Interviewer: The most distinctive feature of this site is an arginine on a helix of the target, long, positively charged and within reach of several binder residues. What are the two proteins?

Designer: The target is a transcriptional regulator of the ArsR family from Betaproteobacteria, a family of DNA-binding proteins. The binder is a nanobody, a single antibody domain that makes contact mainly through three loops, CDR1, CDR2 and CDR3.

Interviewer: Here are the sequences, each numbered straight along the chain as shown.
Target: MHTNLPSHATDAAQVFERAAELFGLLSSPLRLRIVGELCRGELNVGQLQERIGATQSNMSQHLSVLYRAGVVARRRDGAQVHYRISHTGVSAICREVCIDIAIRDGLD
Starting binder: EVQLQASGGGLVQAGGSLRLSCAASRSISSFQLMGWYRQAPGKQRELVASITKYGSTFYPDSVKGRFAISRDNAENTVYLQMNSLKPEDTAVYYCNTVDKGAKEFWGQGTQVTVSS

Structure prediction before any mutation:
């Protein structure tokens, strides 16, 4: 029997599937660091590489994952490609989790 | 260690349609991302469609509204439906999968040629 209104359980299951997808995308420390840096503003690959210290190849692989999943957007500025967060929920989740871990580890 | 077999390319008139298939040697539900790239002679390989494990899709503006990616987990196959084809869509099309560690696996390409 279908109701005229979506059930809370059906909506919750769909929400949890999308959330699980997002958490899977964030399940890499490198991708979390990339998101963390981009939360402060748009950066190109060289600026990200300088701040994070990963190789250009490894950085590009993880940026590709974030781009293909719609977490970041990119734009070309001359010979450089700049990335920015395009998913506000991702930046909020990453910020809160990283702050909480830093507080717990730093206080004890 | 996944084998990807792309097929369905060919010659088509401008305005026509083609459907590409990418069969995987193991379950496609285990990959974080699946997608299609293309490379025209003298150009960089570019993403044309991506689909996540849970079915979210992404398209660059150049193909948005004309191309549609889908998957069939039971057949371990990813599809690319290409409509309203233009001569600039002429390229070798490659399917690709990506695991949780961002490691990419590539299939052999299939040629798509769109004549005016």
């Amino acid at each position: 029997m279908h109701t005229n209104l979506p059930s809370h359980a059906t909506d919750a299951a769909q929400v949890f599937e999308r959330a699980a997808e997002l958490f899977g995308l964030l399940s890499s420390p490198l991708r979390l660091r990339i998101v963390g840096e981009l939360c402060r503003g748009e950066l190109n690959v060289g600026q990200l590489q300088e701040r994070i210290g990963a190789t250009q190849s490894n950085m590009s692989q993880h940026l590709s994952v974030l781009y293909r999943a719609g977490v970041v957007a990119r734009r070309r500025d001359g010979a450089q490609v700049h990335y920015r967060i395009s998913h506000t929920g991702v930046s909020a989740i990453c910020r809160e989790v990283c702050i909480d871990i830093a507080i717990r580890d730093g206080l004890d | 260690e996944v084998q990807l077999q792309a097929s369905g390319g060919g010659l088509v008139q401008a305005g026509g349609s083609l459907r590409l298939s990418c069969a995987a040697s193991r379950s496609i539900s285990s990959f974080q991302l699946m997608g299609w790239y293309r490379q025209a002679p003298g150009k960089q390989r570019e993403l044309v469609a991506s689909i996540t494990k849970y079915g979210s899709t992404f398209y660059p503006d150049s193909v948005k509204g004309r191309f549609a990616i889908s998957r069939d987990n039971a057949e371990n196959t990813v599809y690319l439906q290409m409509n309203s084809l233009k001569p600039e869509d002429t390229a070798v099309y490659y399917c690709n999968t990506v695991d949780k560690g961002a490691k990419e696996f590539w299939g052999q390409g299939t040629q798509v040629t769109v004549s005016s």

Designer: That arginine is the target's Arg68. In the starting model, the binder's Tyr37, Ser50 and Asn96 all hydrogen-bond to it, and Leu33 and Leu47 lie against it. Nearby, binder CDR2 residues reach the target's Glu17 and Glu21, while Ala102 in CDR3 sits against Gln61 and His62.

Interviewer: How far can we trust this?

Designer: Nothing here is measured. The structures are computed, and each gain or loss in binding reflects how a structure prediction model rates that variant's interface.

Interviewer: The first candidate is Asn96Glu, in CDR3. Asn96 hydrogen-bonds to the target's Arg68. Characterise the binding outcome.

Designer: Improved binding is predicted, and Asn96Glu becomes the current lead. Glu96 now forms a salt bridge with Arg68, although Tyr37 loses some of its packing there. The likely reason is charge: a negative side chain suits a positive one better than a neutral amide does.

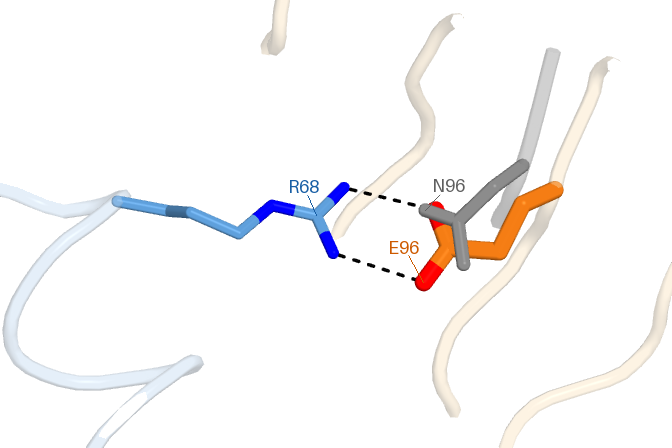
Close-up of Asn96Glu beside the target's Arg68, with the old side chain gray, the new one orange and the target's residues blue. Dashes in these pictures mark polar contacts in a single prediction; the discussion ignores those that don't recur across predictions.

Interviewer: Next is Phe58Leu, in CDR2. Phe58 rests against the target's Tyr67. Does the mutation help or hurt?

Designer: Neither, by the prediction; the current lead stays. Leu58 still rests against Tyr67, so a greasy side chain may be enough here without an aromatic ring. Elsewhere in the model, Thr52 loses its contacts with the target's Glu21.

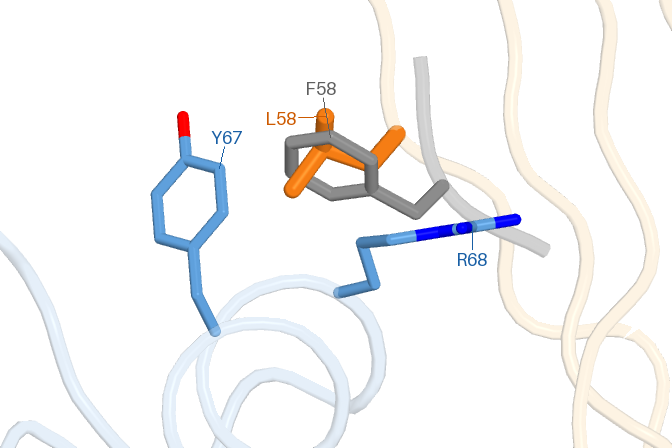
Close-up of Phe58Leu with the target's Tyr67 and Arg68.

Interviewer: Now a triple candidate, Leu33Tyr/Ser56Asp/Phe58Arg. Leu33 lies against the target's Val65 and Arg68, Ser56 hydrogen-bonds to Glu21, and Phe58 touches Tyr67. Is binding gained or reduced?

Designer: Reduced, and by a large margin in the prediction, so the current lead stands. The model finds no binding arrangement it trusts, which leaves no new contacts to read. One plausible factor is charge, since Asp56 would sit near the target's Glu21 and Arg58 near its Arg68, but the three mutations can't be separated.

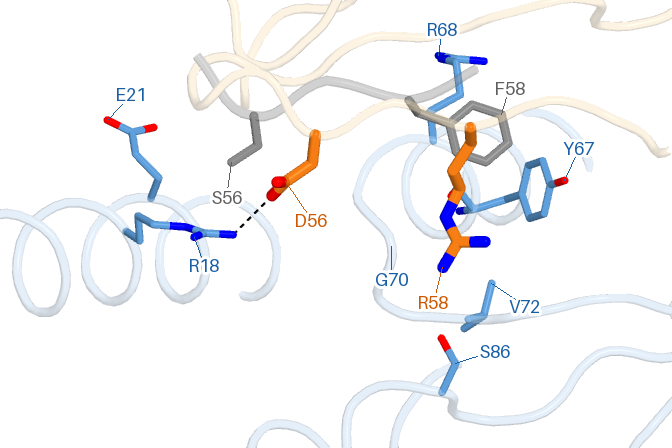
Close-up of Phe58Arg and Ser56Asp with surrounding target residues, including Glu21, Tyr67 and Arg68.

Interviewer: The next candidate is Gly35Asp/Thr52Arg. Gly35, in CDR1, makes only marginal contact with the target's Arg68. Thr52, in CDR2, hydrogen-bonds to Glu21 and also touches Ala69. Is the pair harmful or helpful to the complex with the target?

Designer: Harmful, and severely so, according to the prediction. The current lead is kept. Again there is no reliable pose. On charge alone, both mutations look reasonable, with Asp35 near an arginine and Arg52 near a glutamate. Perhaps the added bulk is the problem, though the pair doesn't show which residue matters more.

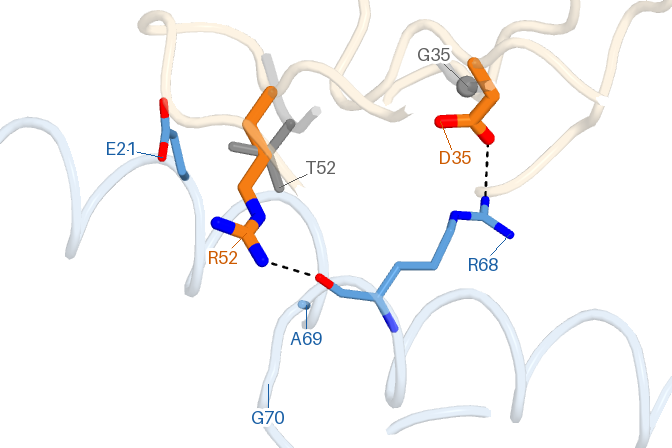
Close-up of Thr52Arg and Gly35Asp with the target's Glu21, Arg68, Ala69 and Gly70.

Interviewer: Leu33Trp comes alone. Leu33 still lies against the target's Val65 and Arg68. Should I expect it to boost binding?

Designer: No, expect a steep decline; that is the prediction, and the current lead remains. The model can't settle on a pose. Tryptophan is also largely nonpolar, so its much greater size is the likelier obstacle. As a single mutation, this one points directly at position 33.

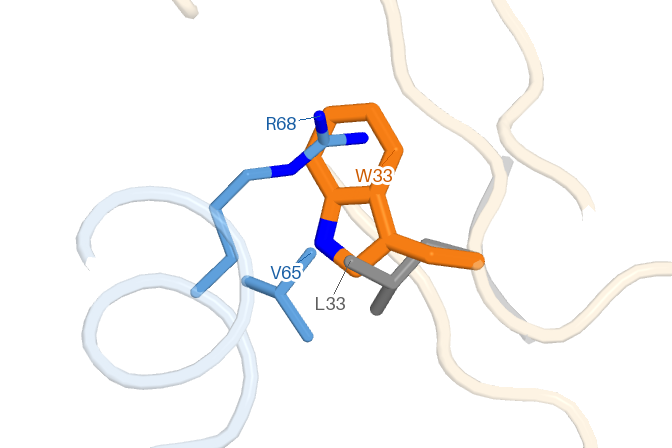
Close-up of Leu33Trp, laid onto the earlier design's pose, with the target's Val65 and Arg68.

Interviewer: Next is Gln32Ile/Met34Leu/Tyr54Phe. In CDR1, Gln32 touches the target's Leu25 and hydrogen-bonds to Arg31, while Met34 just reaches Arg68. In CDR2, Tyr54 lies against Glu17, Ala20 and Glu21. I'm curious whether this leaves the target bound more firmly than the current lead does.

Designer: Yes, more firmly, in the prediction. All three mutations are carried forward with Glu96 as the new current lead. Ile32 now sits against the target's Val65, and Leu34 remains at the edge of Arg68. Phe54 stays against Glu21, where its backbone also hydrogen-bonds. The nonpolar match between Ile32 and Val65 may contribute, but the credit belongs to the group.

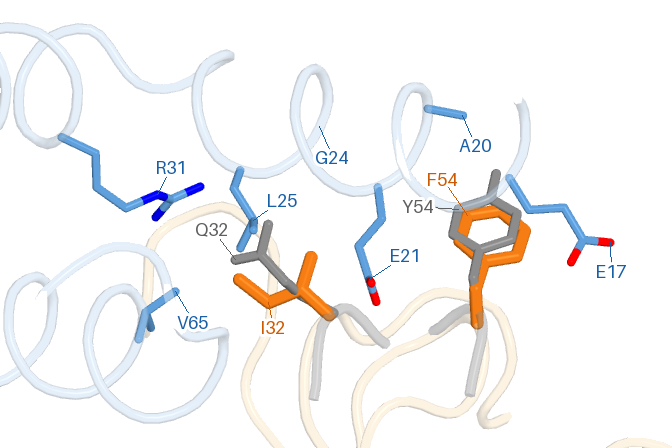
Close-up of Tyr54Phe and Gln32Ile with the target's Glu17, Ala20, Glu21, Gly24, Leu25, Arg31 and Val65.

Interviewer: Then Lys53His/Phe58Met, both in CDR2. Lys53 only skirts the target's Glu21, and Phe58 touches Tyr67. Characterise the binding outcome.

Designer: Unchanged binding is predicted, and the current lead stays as it was. His53 gains a hydrogen bond to Glu21 through its backbone. Met58 touches both Tyr67 and Arg68. Methionine is another nonpolar side chain, which may be why position 58 accepts it.

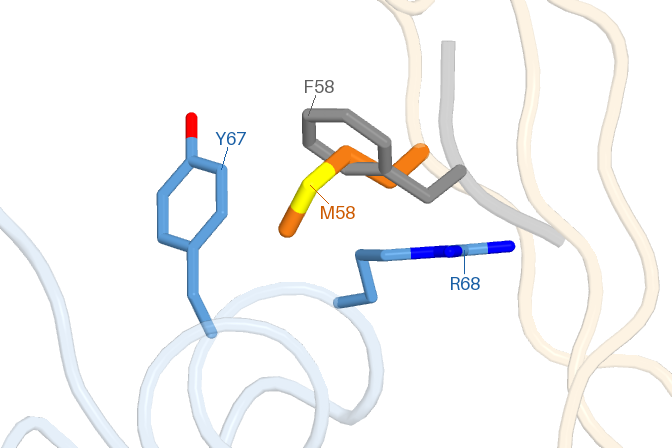
Close-up of Phe58Met with the target's Tyr67 and Arg68.

Interviewer: Gly35Thr is next, by itself. Gly35 has only that marginal contact with the target's Arg68. Does the mutation help or hurt?

Designer: It hurts, with a large predicted loss, and the current lead is unchanged. No dependable pose emerges. Glycine has no side chain beyond a hydrogen, so even threonine's modest bulk may be too much here. A residue can matter for the space it leaves open, not just for what it touches.

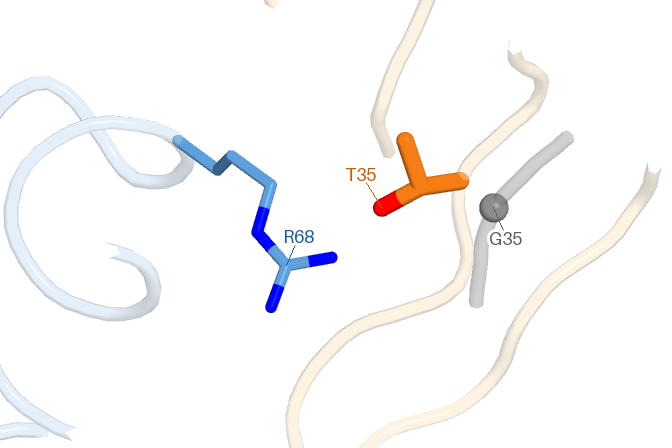
Close-up of Gly35Thr with the target's Arg68.

Interviewer: Now Ile32Gln/Leu34Met, which returns two CDR1 positions to their starting residues. Ile32 rests against the target's Val65, and Leu34 is at the edge of Arg68. Is binding gained or reduced?

Designer: Reduced, plainly, in the prediction, so Ile32 and Leu34 stay in the current lead. Gln32 actually collects more polar contacts: hydrogen bonds to Arg31 and to the backbone of Gly24, plus packing on Leu25. Met34 sits much as Leu34 did. Perhaps the nonpolar contact with Val65 is worth more than those hydrogen bonds, but the contacts don't prove it. The result does suggest that the CDR1 pair accounts for part of the earlier gain.

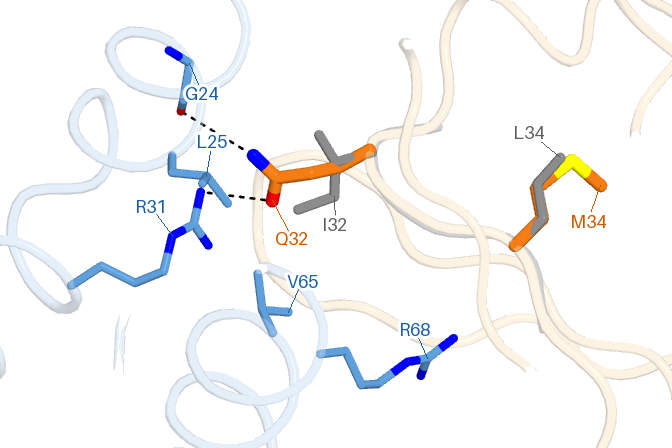
Close-up of Ile32Gln and Leu34Met with the target's Gly24, Leu25, Arg31, Val65 and Arg68.

Interviewer: The next candidate is Phe58Leu/Gly101Asp. Phe58 touches the target's Tyr67, and Gly101, in CDR3, hydrogen-bonds to His62 through its backbone. Is the pair harmful or helpful to the complex with the target?

Designer: Helpful, by the prediction, and it becomes the current lead. Leu58 keeps the contact with Tyr67. Asp101 gives up the hydrogen bond to His62 and lies at the margin of Arg31 and His62, while Leu34's backbone gains a hydrogen bond to Arg68. A negative charge near Arg31 may help. Phe58Leu was neutral alone in an earlier background, which hints at Asp101, but Gly101Asp is never seen by itself.

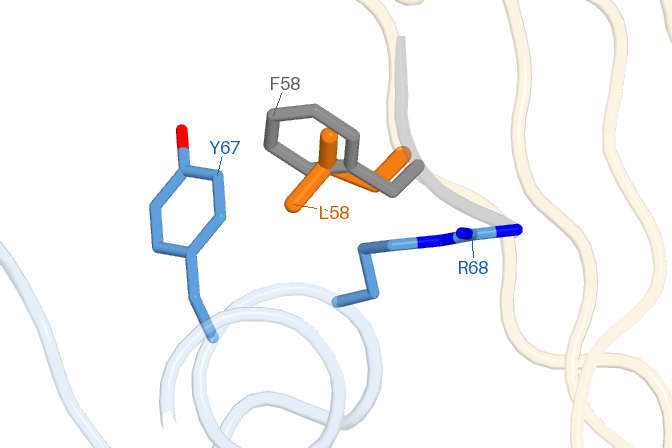
Close-up of Phe58Leu with the target's Tyr67 and Arg68.

Interviewer: Then Leu34Asp/Leu58Phe/Ala102Asp. Leu34 has its backbone hydrogen bond to the target's Arg68, Leu58 touches Tyr67, and Ala102 sits against Gln61 and His62. Should I expect this to boost binding?

Designer: No, expect a sharp decline, as the model sees it. The current lead holds, and the variant has no pose worth interpreting. Phenylalanine was acceptable at position 58 before, so suspicion falls on the aspartates. They put charge where small or nonpolar side chains had been, but their effects can't be divided.

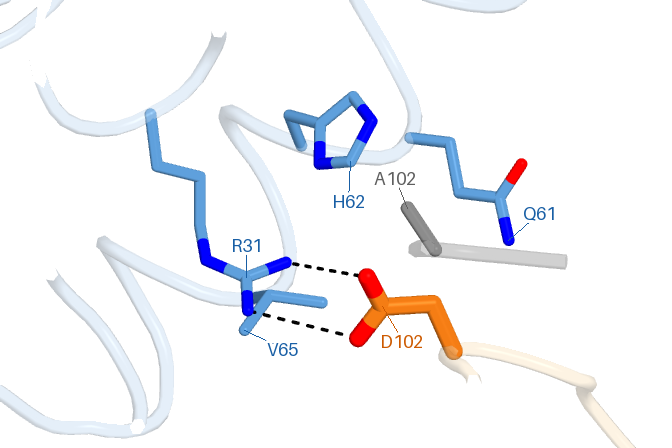
Close-up of Ala102Asp with the target's Arg31, Gln61, His62 and Val65.

Interviewer: Next, Ser50Arg/Phe54Tyr/Ala102Pro. Ser50, in CDR2, hydrogen-bonds to the target's Arg68. Phe54 lies against Glu17 and Glu21, with a backbone hydrogen bond to Glu21, and Ala102 touches Gln61 and His62. Does this leave the target bound more firmly than the current lead does?

Designer: No, far less firmly, is the prediction, and the current lead stays. The model offers no credible pose. Arg50 would bring a second positive charge up to Arg68, so repulsion is a reasonable suspect, though not an isolated one.

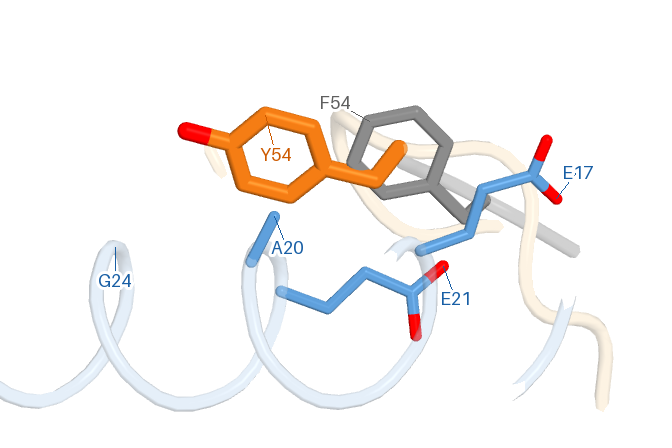
Close-up of Phe54Tyr with the target's Glu17, Ala20, Glu21 and Gly24.

Interviewer: Phe54Tyr/Leu58Phe/Glu96Asn returns three positions to their starting residues. Phe54 is against the target's Glu17 and Glu21, Leu58 against Tyr67, and Glu96 holds its salt bridge with Arg68. Characterise the binding outcome.

Designer: Strongly impaired binding is predicted, and the current lead is kept. This time the contacts are still readable. Tyr54 touches both glutamates, and Phe58 touches Tyr67. Asn96 has only a hydrogen bond to Arg68, and the backbone hydrogen bonds of Leu34 and Lys53 are gone. Losing the charge pairing at position 96 is a likely part of the cause, but the other two changes may add to it.

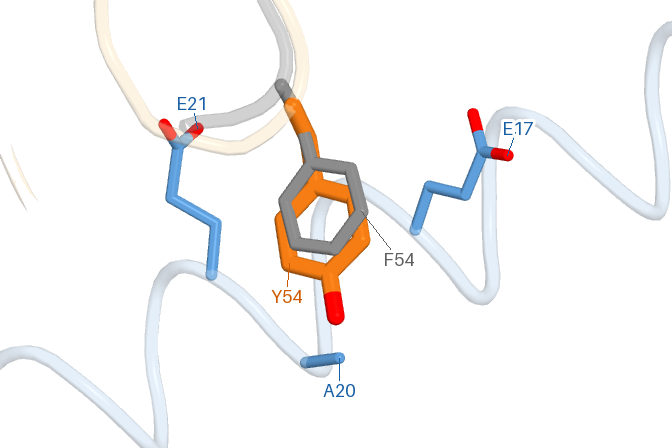
Close-up of Phe54Tyr with the target's Glu17, Ala20 and Glu21.

Interviewer: Now three CDR2 changes, Thr52Ser/Phe54Trp/Ser56Lys. Thr52 hydrogen-bonds to the target's Glu21 and touches Ala69, Phe54 lies against Glu17 and Glu21, and Ser56 is just within reach of Glu21. Does the candidate help or hurt?

Designer: It hurts, a plain loss by the prediction, so the current lead remains. Ser52 has no steady contact with the target. Trp54 drops Glu17 but reaches Glu21, Leu25 and Ala69, and Lys56 drifts to the margin of Arg68, Ala69 and Gly70. Threonine's extra methyl group may help hold position 52 in place, yet the three changes remain entangled.

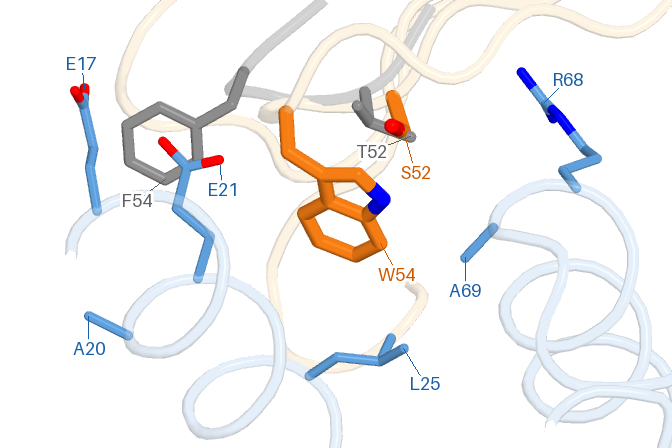
Close-up of Phe54Trp and Thr52Ser with the target's Glu17, Ala20, Glu21, Leu25, Arg68 and Ala69.

Interviewer: Next is Leu33Ile/Gly35Leu/Ala102Pro. Leu33 lies against the target's Val65 and Arg68, Gly35 only brushes Arg68, and Ala102 sits against Gln61 and His62. Is binding gained or reduced?

Designer: Reduced, heavily, in the prediction. The current lead stands, and no trustworthy pose comes back. Gly35Leu again puts bulk where glycine had none, which fits the loss seen with threonine. Whether Ile33 or Pro102 does harm too can't be told from this set.

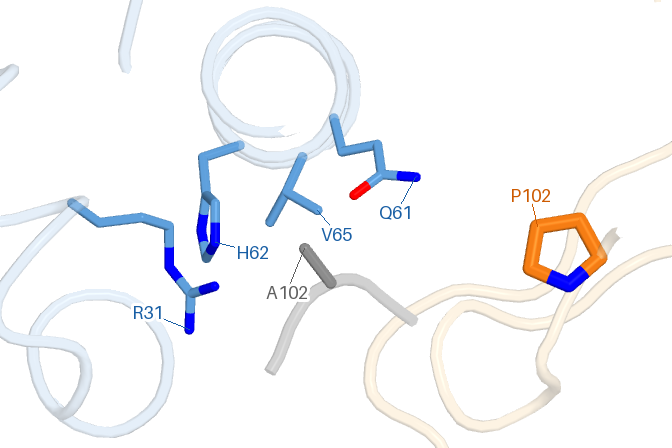
Close-up of Ala102Pro, laid onto the earlier design's pose, with the target's Arg31, Gln61, His62 and Val65.

Interviewer: Then Leu33Asp/Phe54Arg. Leu33 has the same contacts with the target's Val65 and Arg68, and Phe54 with Glu17 and Glu21. Is the pair harmful or helpful to the complex with the target?

Designer: Harmful, with a large predicted loss, and the current lead is retained. The pose is unreliable. Arg54 might look attractive beside two glutamates, but any such benefit doesn't rescue the pair. Asp33 would set a charge against nonpolar Val65, which is one possible reason.

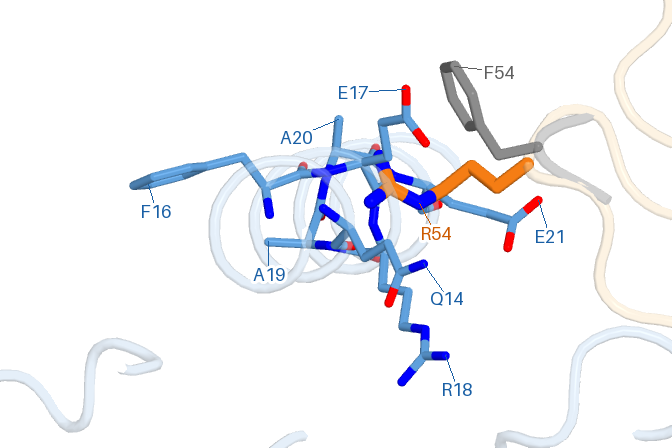
Close-up of Phe54Arg, laid onto the earlier design's pose, with nearby target residues including Glu17, Ala20 and Glu21.

Interviewer: Ser50Asp stands alone. Ser50 hydrogen-bonds to the target's Arg68 and lies against it. Should I expect a boost in binding?

Designer: No, expect a marked decline, according to the prediction; the current lead stays. Simple charge pairing with Arg68 would have suggested the opposite, and with no confident placement, the contacts can't explain the result. It may be that this spot needs a small, uncharged side chain.

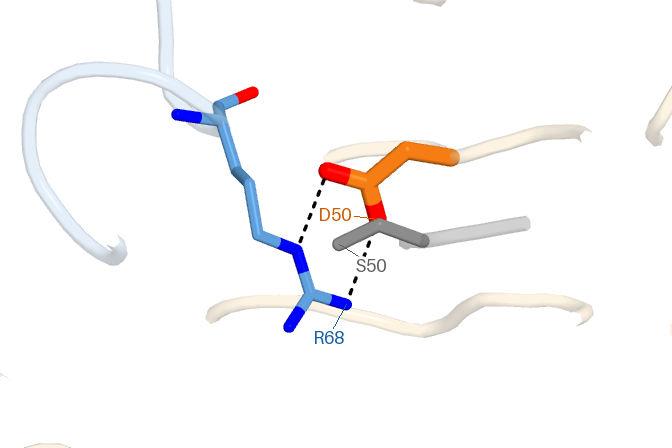
Close-up of Ser50Asp with the target's Arg68.

Interviewer: Now Gly35Asn/Phe54Trp. Gly35 makes its slight contact with the target's Arg68, and Phe54 lies against Glu17 and Glu21. Does this leave the target bound more firmly than the current lead does?

Designer: No, much less firmly, is the prediction, and the current lead is unchanged. The model commits to no pose. Asn35 adds a side chain at the glycine position, the likelier culprit given the result for threonine alone, though Trp54 may contribute.

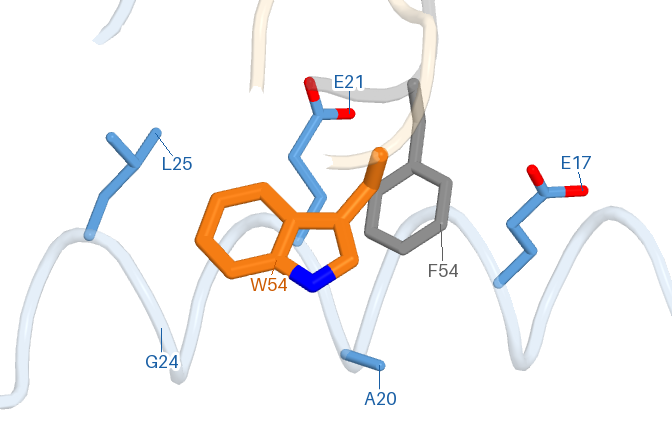
Close-up of Phe54Trp with the target's Glu17, Ala20, Glu21, Gly24 and Leu25.

Interviewer: And Lys53Arg, in CDR2? Lys53 hydrogen-bonds to the target's Glu21 through its backbone. Characterise the binding outcome.

Designer: Unchanged binding is predicted, so Lys53 stays. Arg53 makes the same backbone hydrogen bond to Glu21. Both side chains are positively charged, and the contact doesn't depend on either of them, which probably explains the tie.

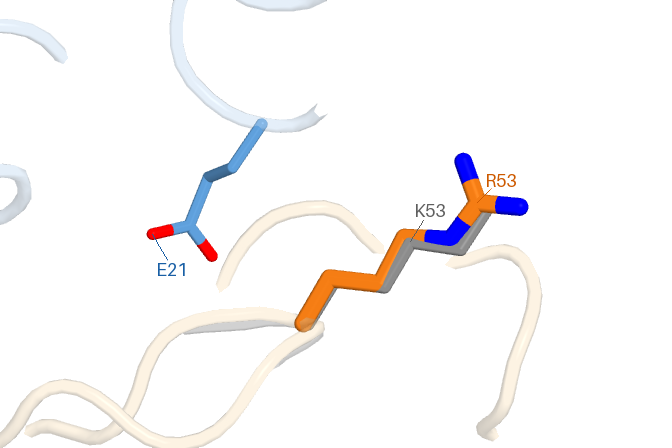
Close-up of Lys53Arg with the target's Glu21.

Interviewer: So which design finishes as the overall best?

Designer: The one with Gln32Ile/Met34Leu/Tyr54Phe/Phe58Leu/Asn96Glu/Gly101Asp. It is predicted to bind far better than the start, with moderate confidence in its modelled interface.
Final binder: EVQLQASGGGLVQAGGSLRLSCAASRSISSFILLGWYRQAPGKQRELVASITKFGSTLYPDSVKGRFAISRDNAENTVYLQMNSLKPEDTAVYYCETVDKDAKEFWGQGTQVTVSS

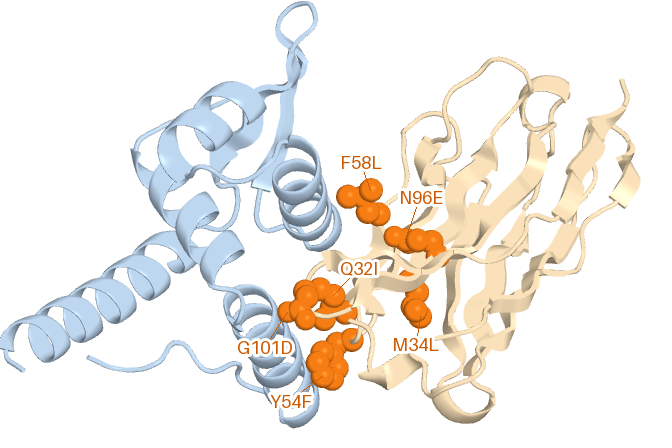
The whole final complex, with the target pale blue, the binder pale orange and the side chains that differ from the start shown as orange spheres.

Interviewer: What, then, does this target want from a binder?

Designer: The predictions favor building around the target's Arg68. Position 96 wants a negative side chain, glutamate over asparagine. Position 50 favors a small, neutral serine; aspartate fails there alone, so a negative charge near Arg68 isn't welcome everywhere. Tyr37 and Leu47 also contact Arg68, but no mutation tests them.

Interviewer: And in CDR1?

Designer: Keep Gly35 bare, since every side chain placed there coincides with a large loss, threonine even by itself. Keep Leu33 too: tryptophan fails alone, and the other replacements fail in company. Isoleucine at 32 with leucine at 34 is favored as a pair, facing Val65 and Arg68.

Interviewer: What about the rest?

Designer: Position 58 needs a nonpolar side chain against the target's Tyr67; phenylalanine, leucine and methionine all seem to serve, while arginine appears only in a failed group. Position 53 is tolerant. Near Glu17 and Glu21, Thr52 and Phe54 are the safer choices, though their replacements were never isolated. The same doubt covers Ala102, against Gln61 and His62, where aspartate and proline appear only in losing groups, and Asp101, whose benefit near Arg31 is likely but unproven. Above all, avoid adding bulk or charge in the tight spots around Arg68 just because the pairing looks good on paper.